# Editing an antibody against lactoylglutathione lyase

The target is lactoylglutathione lyase from Weissella. Its site combines helices, strands and loops, offering hydrophobic side chains, charged groups and exposed backbone.

Target sequence: MRVRKFSPLTIPVQNVERATRFYREVFDLPTTFGANESRQLSFHEEDIFFDENGEETTTVEVIVRDHQETVENHLLNYYVKQAEPMTVDADGRHVIFHLVDFEGNKIKVIANK

The starting binder, an antibody Fv: VH: QVQLVQSGAEVKKPGASVKVSCKASGYTFTSYQINWVRQAPGQGLEWMGEISPLSGFTYYDEKFQGRVTMTRDTSISTAYMELSRLRSDDTAVYYCARGSFGGPEVLDYWGQGTTVTVSS VL: DIQMTQSPSFLSASVGDRVTITCRASQSINSYLAWYQQKPEKAPKRLIYKASTLESGVPSRFSGSGSGTEFTLTISSLQPEDFATYYCQQDKVYPFTFGQGTKLEIK

Predicted structure:
């Protein structure tokens, strides 16, 4: 996917390696190498951190430049399941995919219709 | 060598609760989801819910919301499904099955099933 | 919830026959569909996932097709071991609902 906006930049996970792979592959985010062996993802010169000490799941919002069909095909290629059916934004120009990661973090992907 | 071994058959009265266990081996327990599926005698498969063993996060089918609780103990690689306020129509074989996010491993390995009989 | 409707519910056929089982979703599930085989007193066994991808070790006489709302399981030449109950399941959106099943019996 072509990510335009990604927030928050800290995601609570217990399996950092698996989370890094999931978010990198699904969202096409570059890997950034921090000091020593620290692995992070990069977005517009900002780092995305996977916090092993986070106790509460979060909601990740991702705005992408892609249209609905492209996102649907990409999600299928990576076999990403949806927590809820896709919804249409109030303006009728965007769709919202309601995803969840393997640890229960919710992910809203906002795409063009 | 992936294996899911379930607890033995149970007989319960209406209004009671049952807790079925599912012990996993042959893979990293916290890397895959556990799904629970039941089958009443002579009937089809009915999906009940899913648990993420790492976080403990759950999704339940609305039909079981308020009656089902799915838990796990990661120290012994075991998932649990508890169904409360049992009715005779809860008589079924209960299966655990391995699932995944981000891969084709959804319901790829199944436990042997646990027969729960609810009789008045 | 996405409702999954199989047809037929019951099918009688002979060894060597070609059989087709249909599954319909109440809304689009793209290709998020699996097919399962269940023999009496056994746990289900997955045959097909992603609508058309054959599970490892499943005979090539089994095939799946379809996308969107209509899906088909085909057995090109029935063998004695294929008499069982078959289920479809969608795995796009929670809850991951099953079809009602199709019982395939010897004629």
């Amino acid at each position: 996917m072509r990510v335009r906006k990604f927030s928050p930049l800290t995601i609570p996970v217990q399996n950092v390696e698996r989370a890094t792979r999931f978010y990198r592959e699904v969202f096409d985010l570059p890997t950034t190498f921090g000091a020593n062996e620290s692995r992070q993802l990069s977005f517009h010169e900002e780092d995305i951190f996977f916090d092993e000490n986070g106790e509460e799941t979060t909601t990740v919002e991702v705005i992408v430049r892609d249209h609905q069909e492209t996102v649907e095909n990409h999600l299928l290629n990576y076999y990403v399941k949806q927590a809820e059916p896709m919804t249409v934004d109030a303006d009728g120009r965007h769709v919202i995919f309601h995803l969840v990661d393997f640890e229960g973090n919710k992910i809203k992907v906002i795409a063009n219709k | 060598q992936v294996q899911l071994v379930q607890s033995g058959a149970e007989v319960k009265k209406p209004g009671a609760s049952v807790k079925v266990s599912c012990k996993a081996s042959g893979y990293t327990f916290t890397s895959y989801q556990i799904n629970w599926v039941r089958q009443a005698p002579g009937q089809g498969l009915e999906w009940m819910g899913e648990i993420s063993p790492l976080s403990g996060f759950t999704y339940y089918d609305e039909k079981f919301q308020g009656r089902v609780t799915m838990t796990r103990d990661t120290s012994i690689s075991t998932a649990y499904m508890e169904l409360s306020r049992l009715r005779s129509d809860d008589t079924a074989v209960y299966y655990c099955a391995r699932g995944s996010f981000g891969g084709p491993e959804v319901l790829d390995y199944w436990g042997q099933g646990t027969t729960v009989t609810v009789s008045s | 919830d996405i409702q999954m409707t199989q047809s037929p519910s019951f099918l009688s056929a002979s060894v060597g026959d070609r059989v087709t089982i249909t599954c319909r979703a109440s809304q689009s599930i793209n290709s998020y569909l699996a097919w399962y085989q269940q023999k009496p007193e056994k746990a289900p066994k997955r045959l097909i996932y992603k609508a058309s991808t054959l599970e490892s070790g499943v005979p090539s006489r089994f095939s799946g097709s379809g996308s969107g709302t209509e899906f088909t399981l085909t057995i090109s030449s029935l063998q004695p071991e294929d008499f069982a109950t078959y289920y479809c399941q969608q795995d796009k959106v929670y809850p991951f609902t099953f079809g009602q099943g199709t019982k395939l019996e010897i004629k």

Residues are numbered sequentially along each chain, and binder residues are marked heavy or light. All structures and binding outcomes here are computed rather than measured.

## Design 1

Light Ser31 rests against target Leu76. Would aspartate in place of Ser31 be an affinity-maturing edit?

Prediction: No, it erodes predicted affinity severely.

No reliable binding pose emerges. A negative charge may be poorly tolerated beside the hydrophobic leucine.

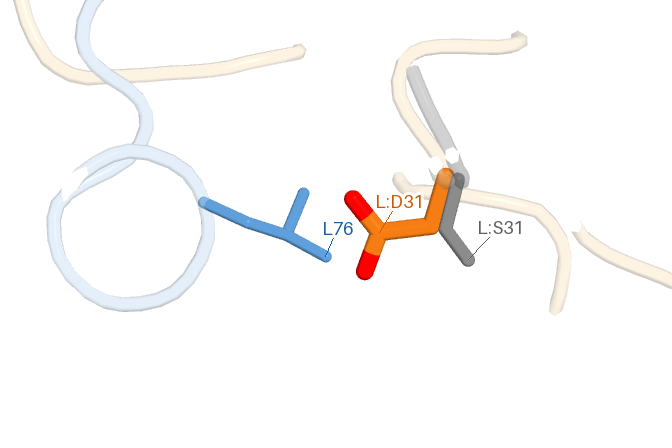
Aspartate in place of light Ser31, overlaid on the earlier pose near target Leu76, with the old side chain gray, the new one orange and the target blue. These views use one predicted model apiece and draw its polar contacts as dashes; some don't hold up in repeat predictions, and the text doesn't count them.

## Design 2

Light Lys92 forms a backbone-to-backbone hydrogen bond with target Gln82. What is the effect on binding of aspartate in place of Lys92?

Prediction: Strongly negative.

The complex cannot be modelled with confidence. Aspartate could make the same backbone bond, so the charge reversal is the likelier cause.

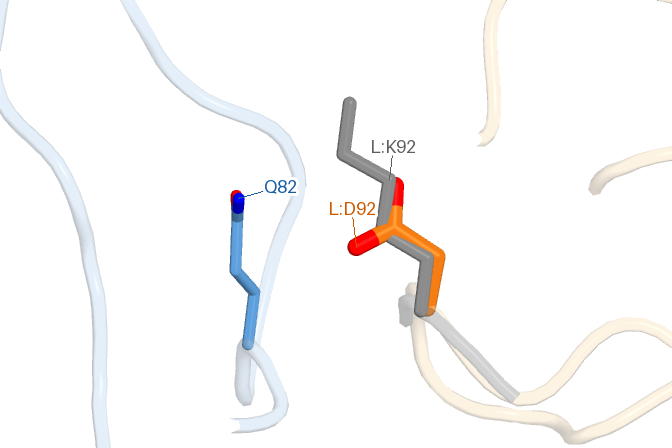
Aspartate in place of light Lys92, overlaid on the earlier pose near target Gln82.

## Design 3

This design puts leucine in place of heavy Phe101, tyrosine in place of light Lys50 and glutamate in place of light Asp91. Phe101 contacts target Val100, Asp101 and Phe102, while Lys50 meets target Leu76 and Tyr79. Asp91 hydrogen-bonds to target Tyr79 and touches Lys81. How would this binder fare against the running best?

Prediction: Likely far worse.

Its placement is uncertain, and the loss cannot be assigned to any one edit.

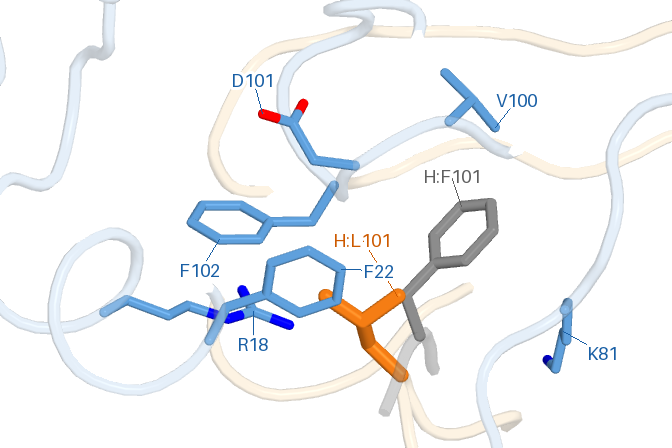
Leucine in place of heavy Phe101, with target Val100, Asp101 and Phe102.

## Design 4

Light Lys50 lies against target Leu76 and Tyr79. Is leucine in place of Lys50 likely to gain or lose affinity?

Prediction: Likely neither; computed affinity holds.

Leucine keeps the Tyr79 contact but loses Leu76. Heavy Pro104 now meets target Tyr79 as light Asp91 stops packing there, and heavy Phe57 reaches target Val100. These shifts may cancel out. The starting design remains the running best.

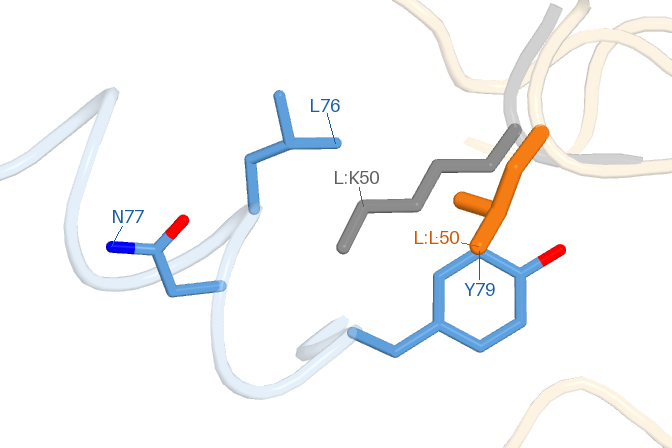
Leucine in place of light Lys50, with target Leu76, Asn77 and Tyr79.

## Design 5

Consider histidine in place of heavy Phe101, leucine in place of heavy Gly102 and threonine in place of light Val93. Phe101 covers target Val100 through Phe102, Gly102 grazes target Tyr78 and Tyr79, and Val93 contacts target Glu84 and Pro85. Do these edits leave the target bound more firmly?

Prediction: No, it is expected to be bound far less firmly.

No dependable pose results. Lost hydrophobic contact or crowding in the third heavy binding loop could contribute, but the edits are not separated.

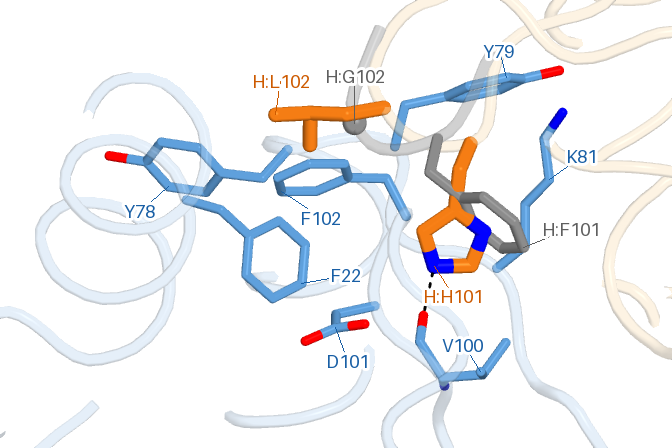
Histidine in place of heavy Phe101 and leucine in place of heavy Gly102, with target Tyr78, Tyr79 and Phe102.

## Design 6

Heavy Ser55 touches target Glu103 and hydrogen-bonds to its backbone. Would alanine in place of Ser55 mature affinity?

Prediction: Yes, predicted affinity improves.

Alanine gives up the bond and only brushes target Gln14 and Glu103, while heavy Leu54 loses its packing against Glu103. The contacts do not explain the gain. Heavy Ala55 joins the running best.

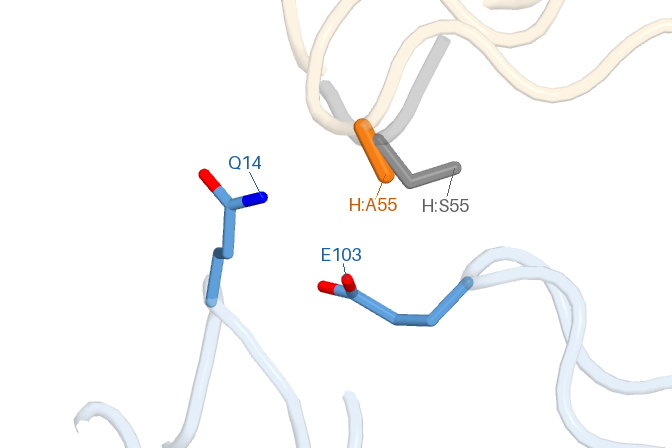
Alanine in place of heavy Ser55, with target Gln14 and Glu103.

## Design 7

Light Tyr94 pairs its backbone with that of target Gln82. What does arginine in place of Tyr94 do to binding?

Prediction: The effect is strongly negative.

The binder finds no convincing position. A long, positive side chain may fit badly here, perhaps because target Lys81 is nearby.

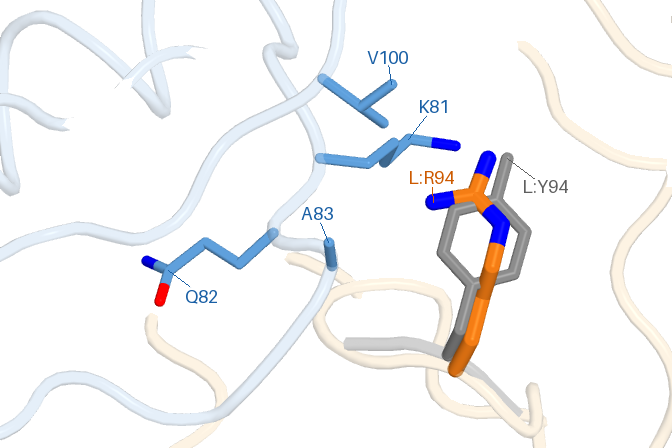
Arginine in place of light Tyr94, overlaid on the earlier pose near target Lys81, Gln82 and Ala83.

## Design 8

In the running best, heavy Phe101 contacts target Lys81, Val100, Asp101 and Phe102, and its backbone hydrogen-bonds to target Arg18. Were the binder to carry proline in place of Phe101, how would it fare?

Prediction: Likely far worse than the running best.

The pose is too uncertain to read. Proline removes the aromatic ring and restricts the backbone, which the loop in its present sequence may not accommodate.

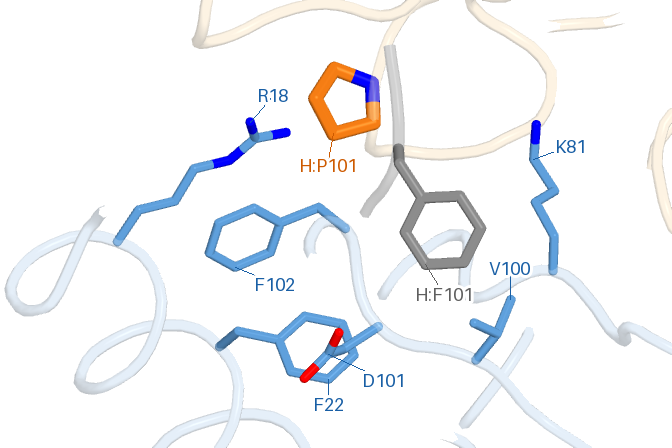
Proline in place of heavy Phe101, overlaid on the earlier pose near target Arg18, Lys81 and Phe102.

## Design 9

Heavy Phe57 sits against target Gly104. Is tyrosine in place of Phe57 likely to gain or lose affinity?

Prediction: Likely to lose a great deal.

No trustworthy pose is found. Tyrosine adds only a hydroxyl, which suggests that the ring tip lacks either room or a polar partner.

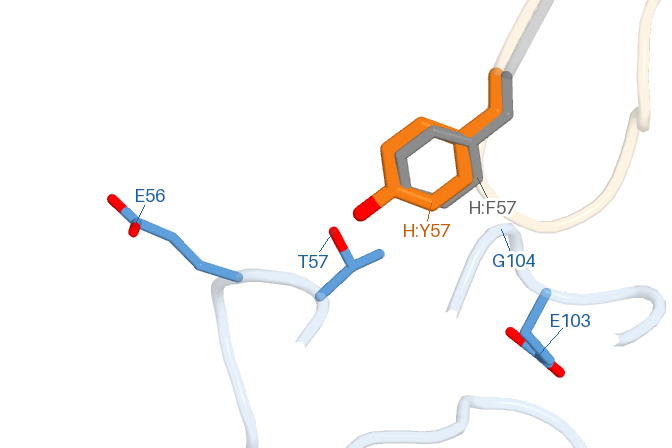
Tyrosine in place of heavy Phe57, overlaid on the earlier pose near target Glu56, Thr57 and Gly104.

## Design 10

Heavy Gly102 makes only glancing contact with target Tyr78 and Tyr79. Does serine in place of Gly102 hold the target more firmly than the running best does?

Prediction: Yes, the modelled hold is firmer.

Serine nestles against target Phe22 and Val80. The backbone of heavy Gly103 gains hydrogen bonds to target Tyr79 and Lys81, and light Tyr94 meets target Ala83. Heavy Phe101 loses its bond to target Arg18, and light Asp91 its packing against target Lys81. The small side chain probably fills a gap and reseats the loop. Heavy Ser102 is carried forward.

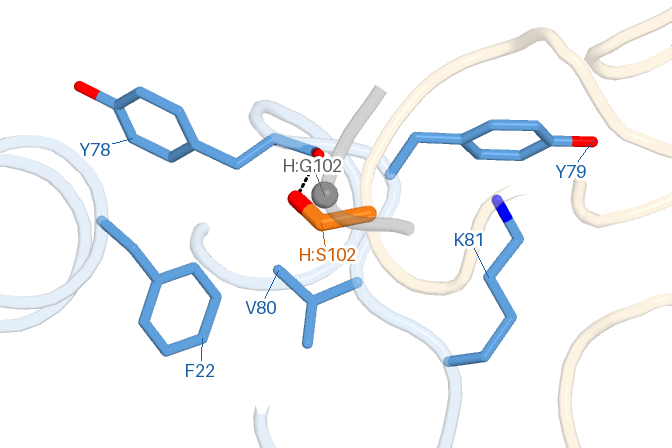
Serine in place of heavy Gly102, with target Phe22, Tyr79, Val80 and Lys81.

## Design 11

This design has proline in place of heavy Phe101, leucine in place of light Asn30 and alanine in place of light Ser31. Phe101 now shares a backbone hydrogen bond with target Lys81 and contacts Val100 and Asp101. Asn30 skims target Glu72, and Ser31 touches target Leu76. Would these edits mature affinity?

Prediction: Yes, together they raise predicted affinity.

Proline keeps the backbone bond and contacts target Asp101 and Phe102. Leucine grazes target Glu72 and Leu76, and alanine stays against Leu76. Light Tyr32 and Asp91 gain packing against target Lys81, which loses its bond to heavy Ser100. Light Lys50 trades contact with target Leu76 for a bond to Tyr79.

Proline alone fares badly in design 8, so either heavy Ser102 now accommodates it or the light edits may outweigh its cost. All three edits enter the running best.

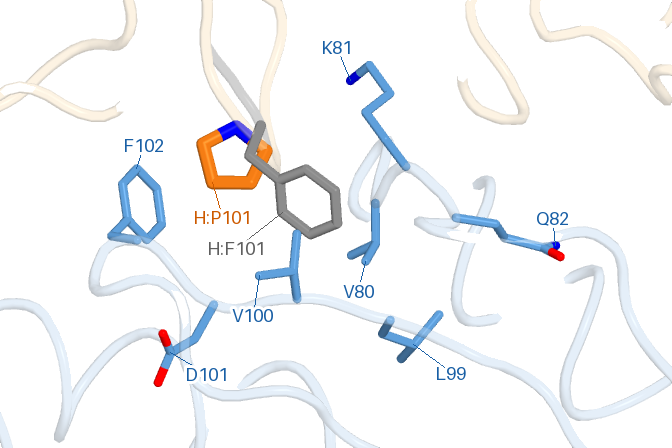
Proline in place of heavy Phe101, with target Lys81, Asp101 and Phe102.

## Design 12

Light Tyr32 hydrogen-bonds to the backbone of target Leu75, Leu76 and Val80, and lies against Leu76, Tyr79, Val80 and Lys81. What is the effect on binding of phenylalanine in place of Tyr32?

Prediction: Strongly negative.

The ring still meets target Leu76 and Tyr79, but its other contacts vanish. Heavy Gly103 and light Lys50 also lose bonds to target Tyr78 and Tyr79, respectively, and heavy Val106 leaves target Lys81. The hydroxyl appears to anchor this whole region.

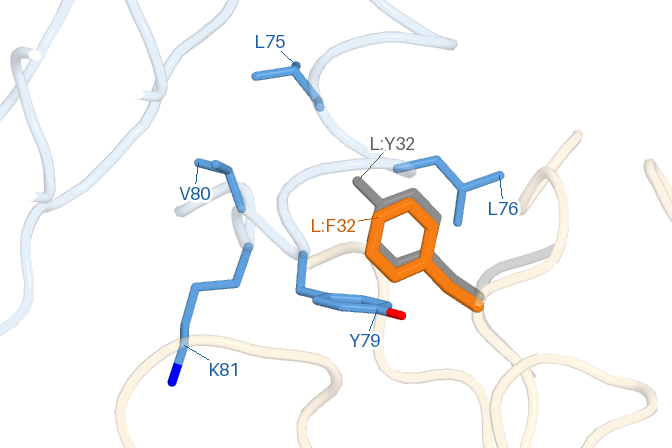
Phenylalanine in place of light Tyr32, with target Leu75, Leu76, Tyr79 and Val80.

## Design 13

Here the heavy chain carries arginine in place of Ser31, phenylalanine in place of Tyr32 and isoleucine in place of Leu54. The Ser31 backbone bonds to target Arg18, which Tyr32 only brushes. Leu54 contacts target Gln14 and Glu103, its backbone bonding to Gln14. How would this binder fare?

Prediction: Likely on par with the running best.

Arginine keeps the backbone bond and adds packing against target Arg18, though their like charges may offset that. Phenylalanine remains peripheral, and isoleucine keeps the packing without the bond. Elsewhere, heavy Ser52 gains a bond to target Phe102 and light Tyr32 loses target Lys81. None of these edits is kept.

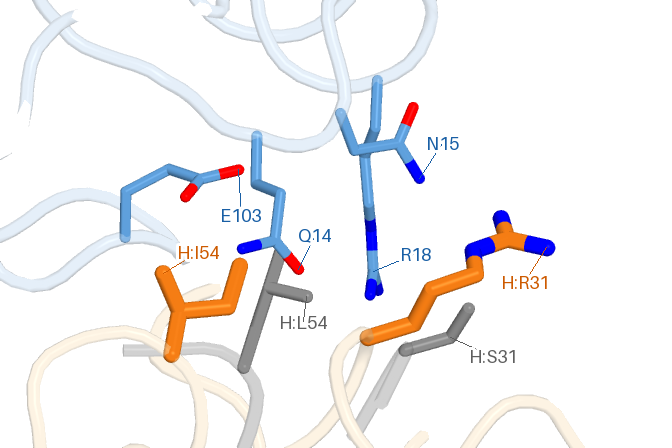
Isoleucine in place of heavy Leu54 and arginine in place of heavy Ser31, with target Gln14, Arg18 and Glu103.

## Design 14

Light Tyr94 now rests on target Gln82 and Ala83, still pairing backbones with Gln82. Is asparagine in place of Tyr94 likely to gain or lose affinity?

Prediction: Likely to gain affinity.

Asparagine keeps the backbone pairing and the Ala83 contact, and adds a hydrogen bond to the Ala83 backbone. A short amide probably suits this exposed loop better than tyrosine or arginine. Among other shifts, heavy Phe57 moves from target Gly104 to Lys106, and heavy Tyr59 from target Ala83 to Glu84. Light Asn94 is carried forward.

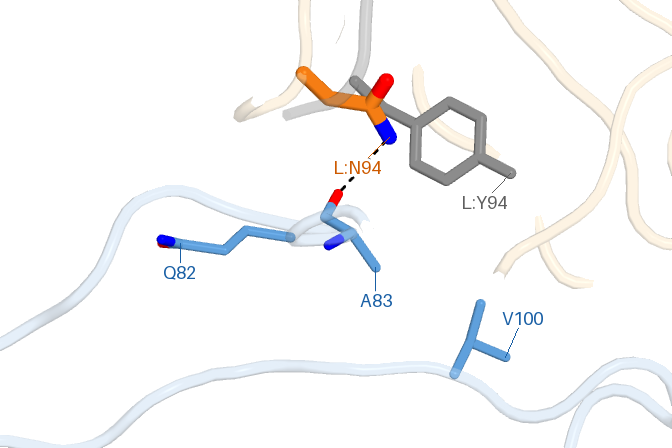
Asparagine in place of light Tyr94, with target Gln82, Ala83 and Val100.

## Design 15

Consider glycine in place of heavy Leu54, serine in place of heavy Gly103 and glutamate in place of light Ala31. Leu54 contacts target Gln14 and Glu103, the Gly103 backbone bonds to target Tyr78, Tyr79 and Lys81, and Ala31 touches target Leu76. Is the target bound more firmly?

Prediction: No, it is expected to be bound far less firmly.

No credible pose emerges. Glutamate beside target Leu76 echoes the aspartate of design 1, but lost leucine packing or a disturbed glycine backbone could also be responsible. The running best stands.

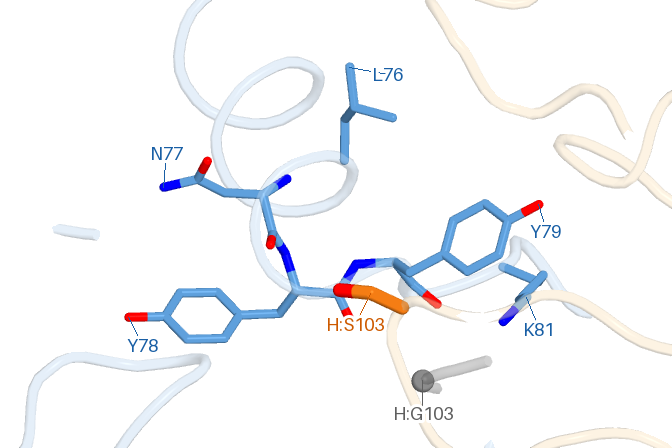
Serine in place of heavy Gly103, overlaid on the earlier pose near target Tyr78, Tyr79 and Lys81.

## The overall best

Design 14 ranks highest and is predicted to bind far better than the start, with a confidently modelled interface. It carries heavy Ala55, Pro101 and Ser102, and light Leu30, Ala31 and Asn94.

Its sequence: VH: QVQLVQSGAEVKKPGASVKVSCKASGYTFTSYQINWVRQAPGQGLEWMGEISPLAGFTYYDEKFQGRVTMTRDTSISTAYMELSRLRSDDTAVYYCARGSPSGPEVLDYWGQGTTVTVSS VL: DIQMTQSPSFLSASVGDRVTITCRASQSILAYLAWYQQKPEKAPKRLIYKASTLESGVPSRFSGSGSGTEFTLTISSLQPEDFATYYCQQDKVNPFTFGQGTKLEIK

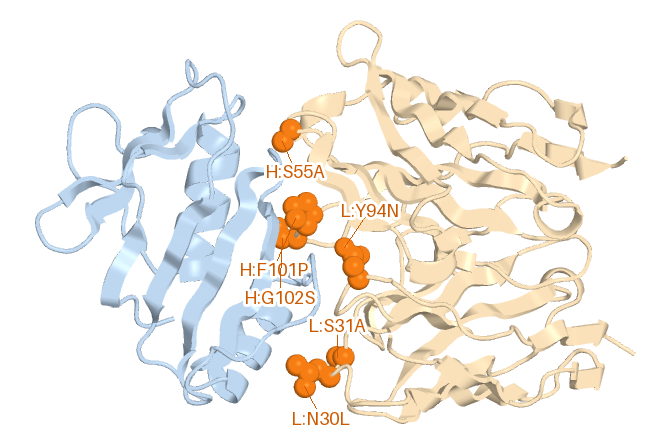
The whole complex, with the target pale blue, the binder pale orange and side chains that differ from the start as orange spheres.

## What this target wants

The predictions favor a binder that hydrogen-bonds to the target backbone between Leu75 and Ala83. Light Tyr32 needs its hydroxyl for this, and a short amide suits light position 94. The backbones of heavy Pro101 and Gly103 extend the network, while a small serine at heavy position 102 meets target Phe22 and Val80. That proline is favored only in the company of heavy Ser102 and light Leu30 and Ala31.

Around this core, the predictions favor alanine at heavy position 55, phenylalanine at heavy 57 and a small neutral residue at light 31. They also favor keeping light Lys92, which forms a salt bridge with target Glu72 in the final model. Light position 50 accepts lysine or leucine against target Tyr79, at least in the starting design.

They disfavor acidic side chains at light positions 31 and 92, arginine at light 94, adding a hydroxyl to heavy Phe57 and removing the one on light Tyr32.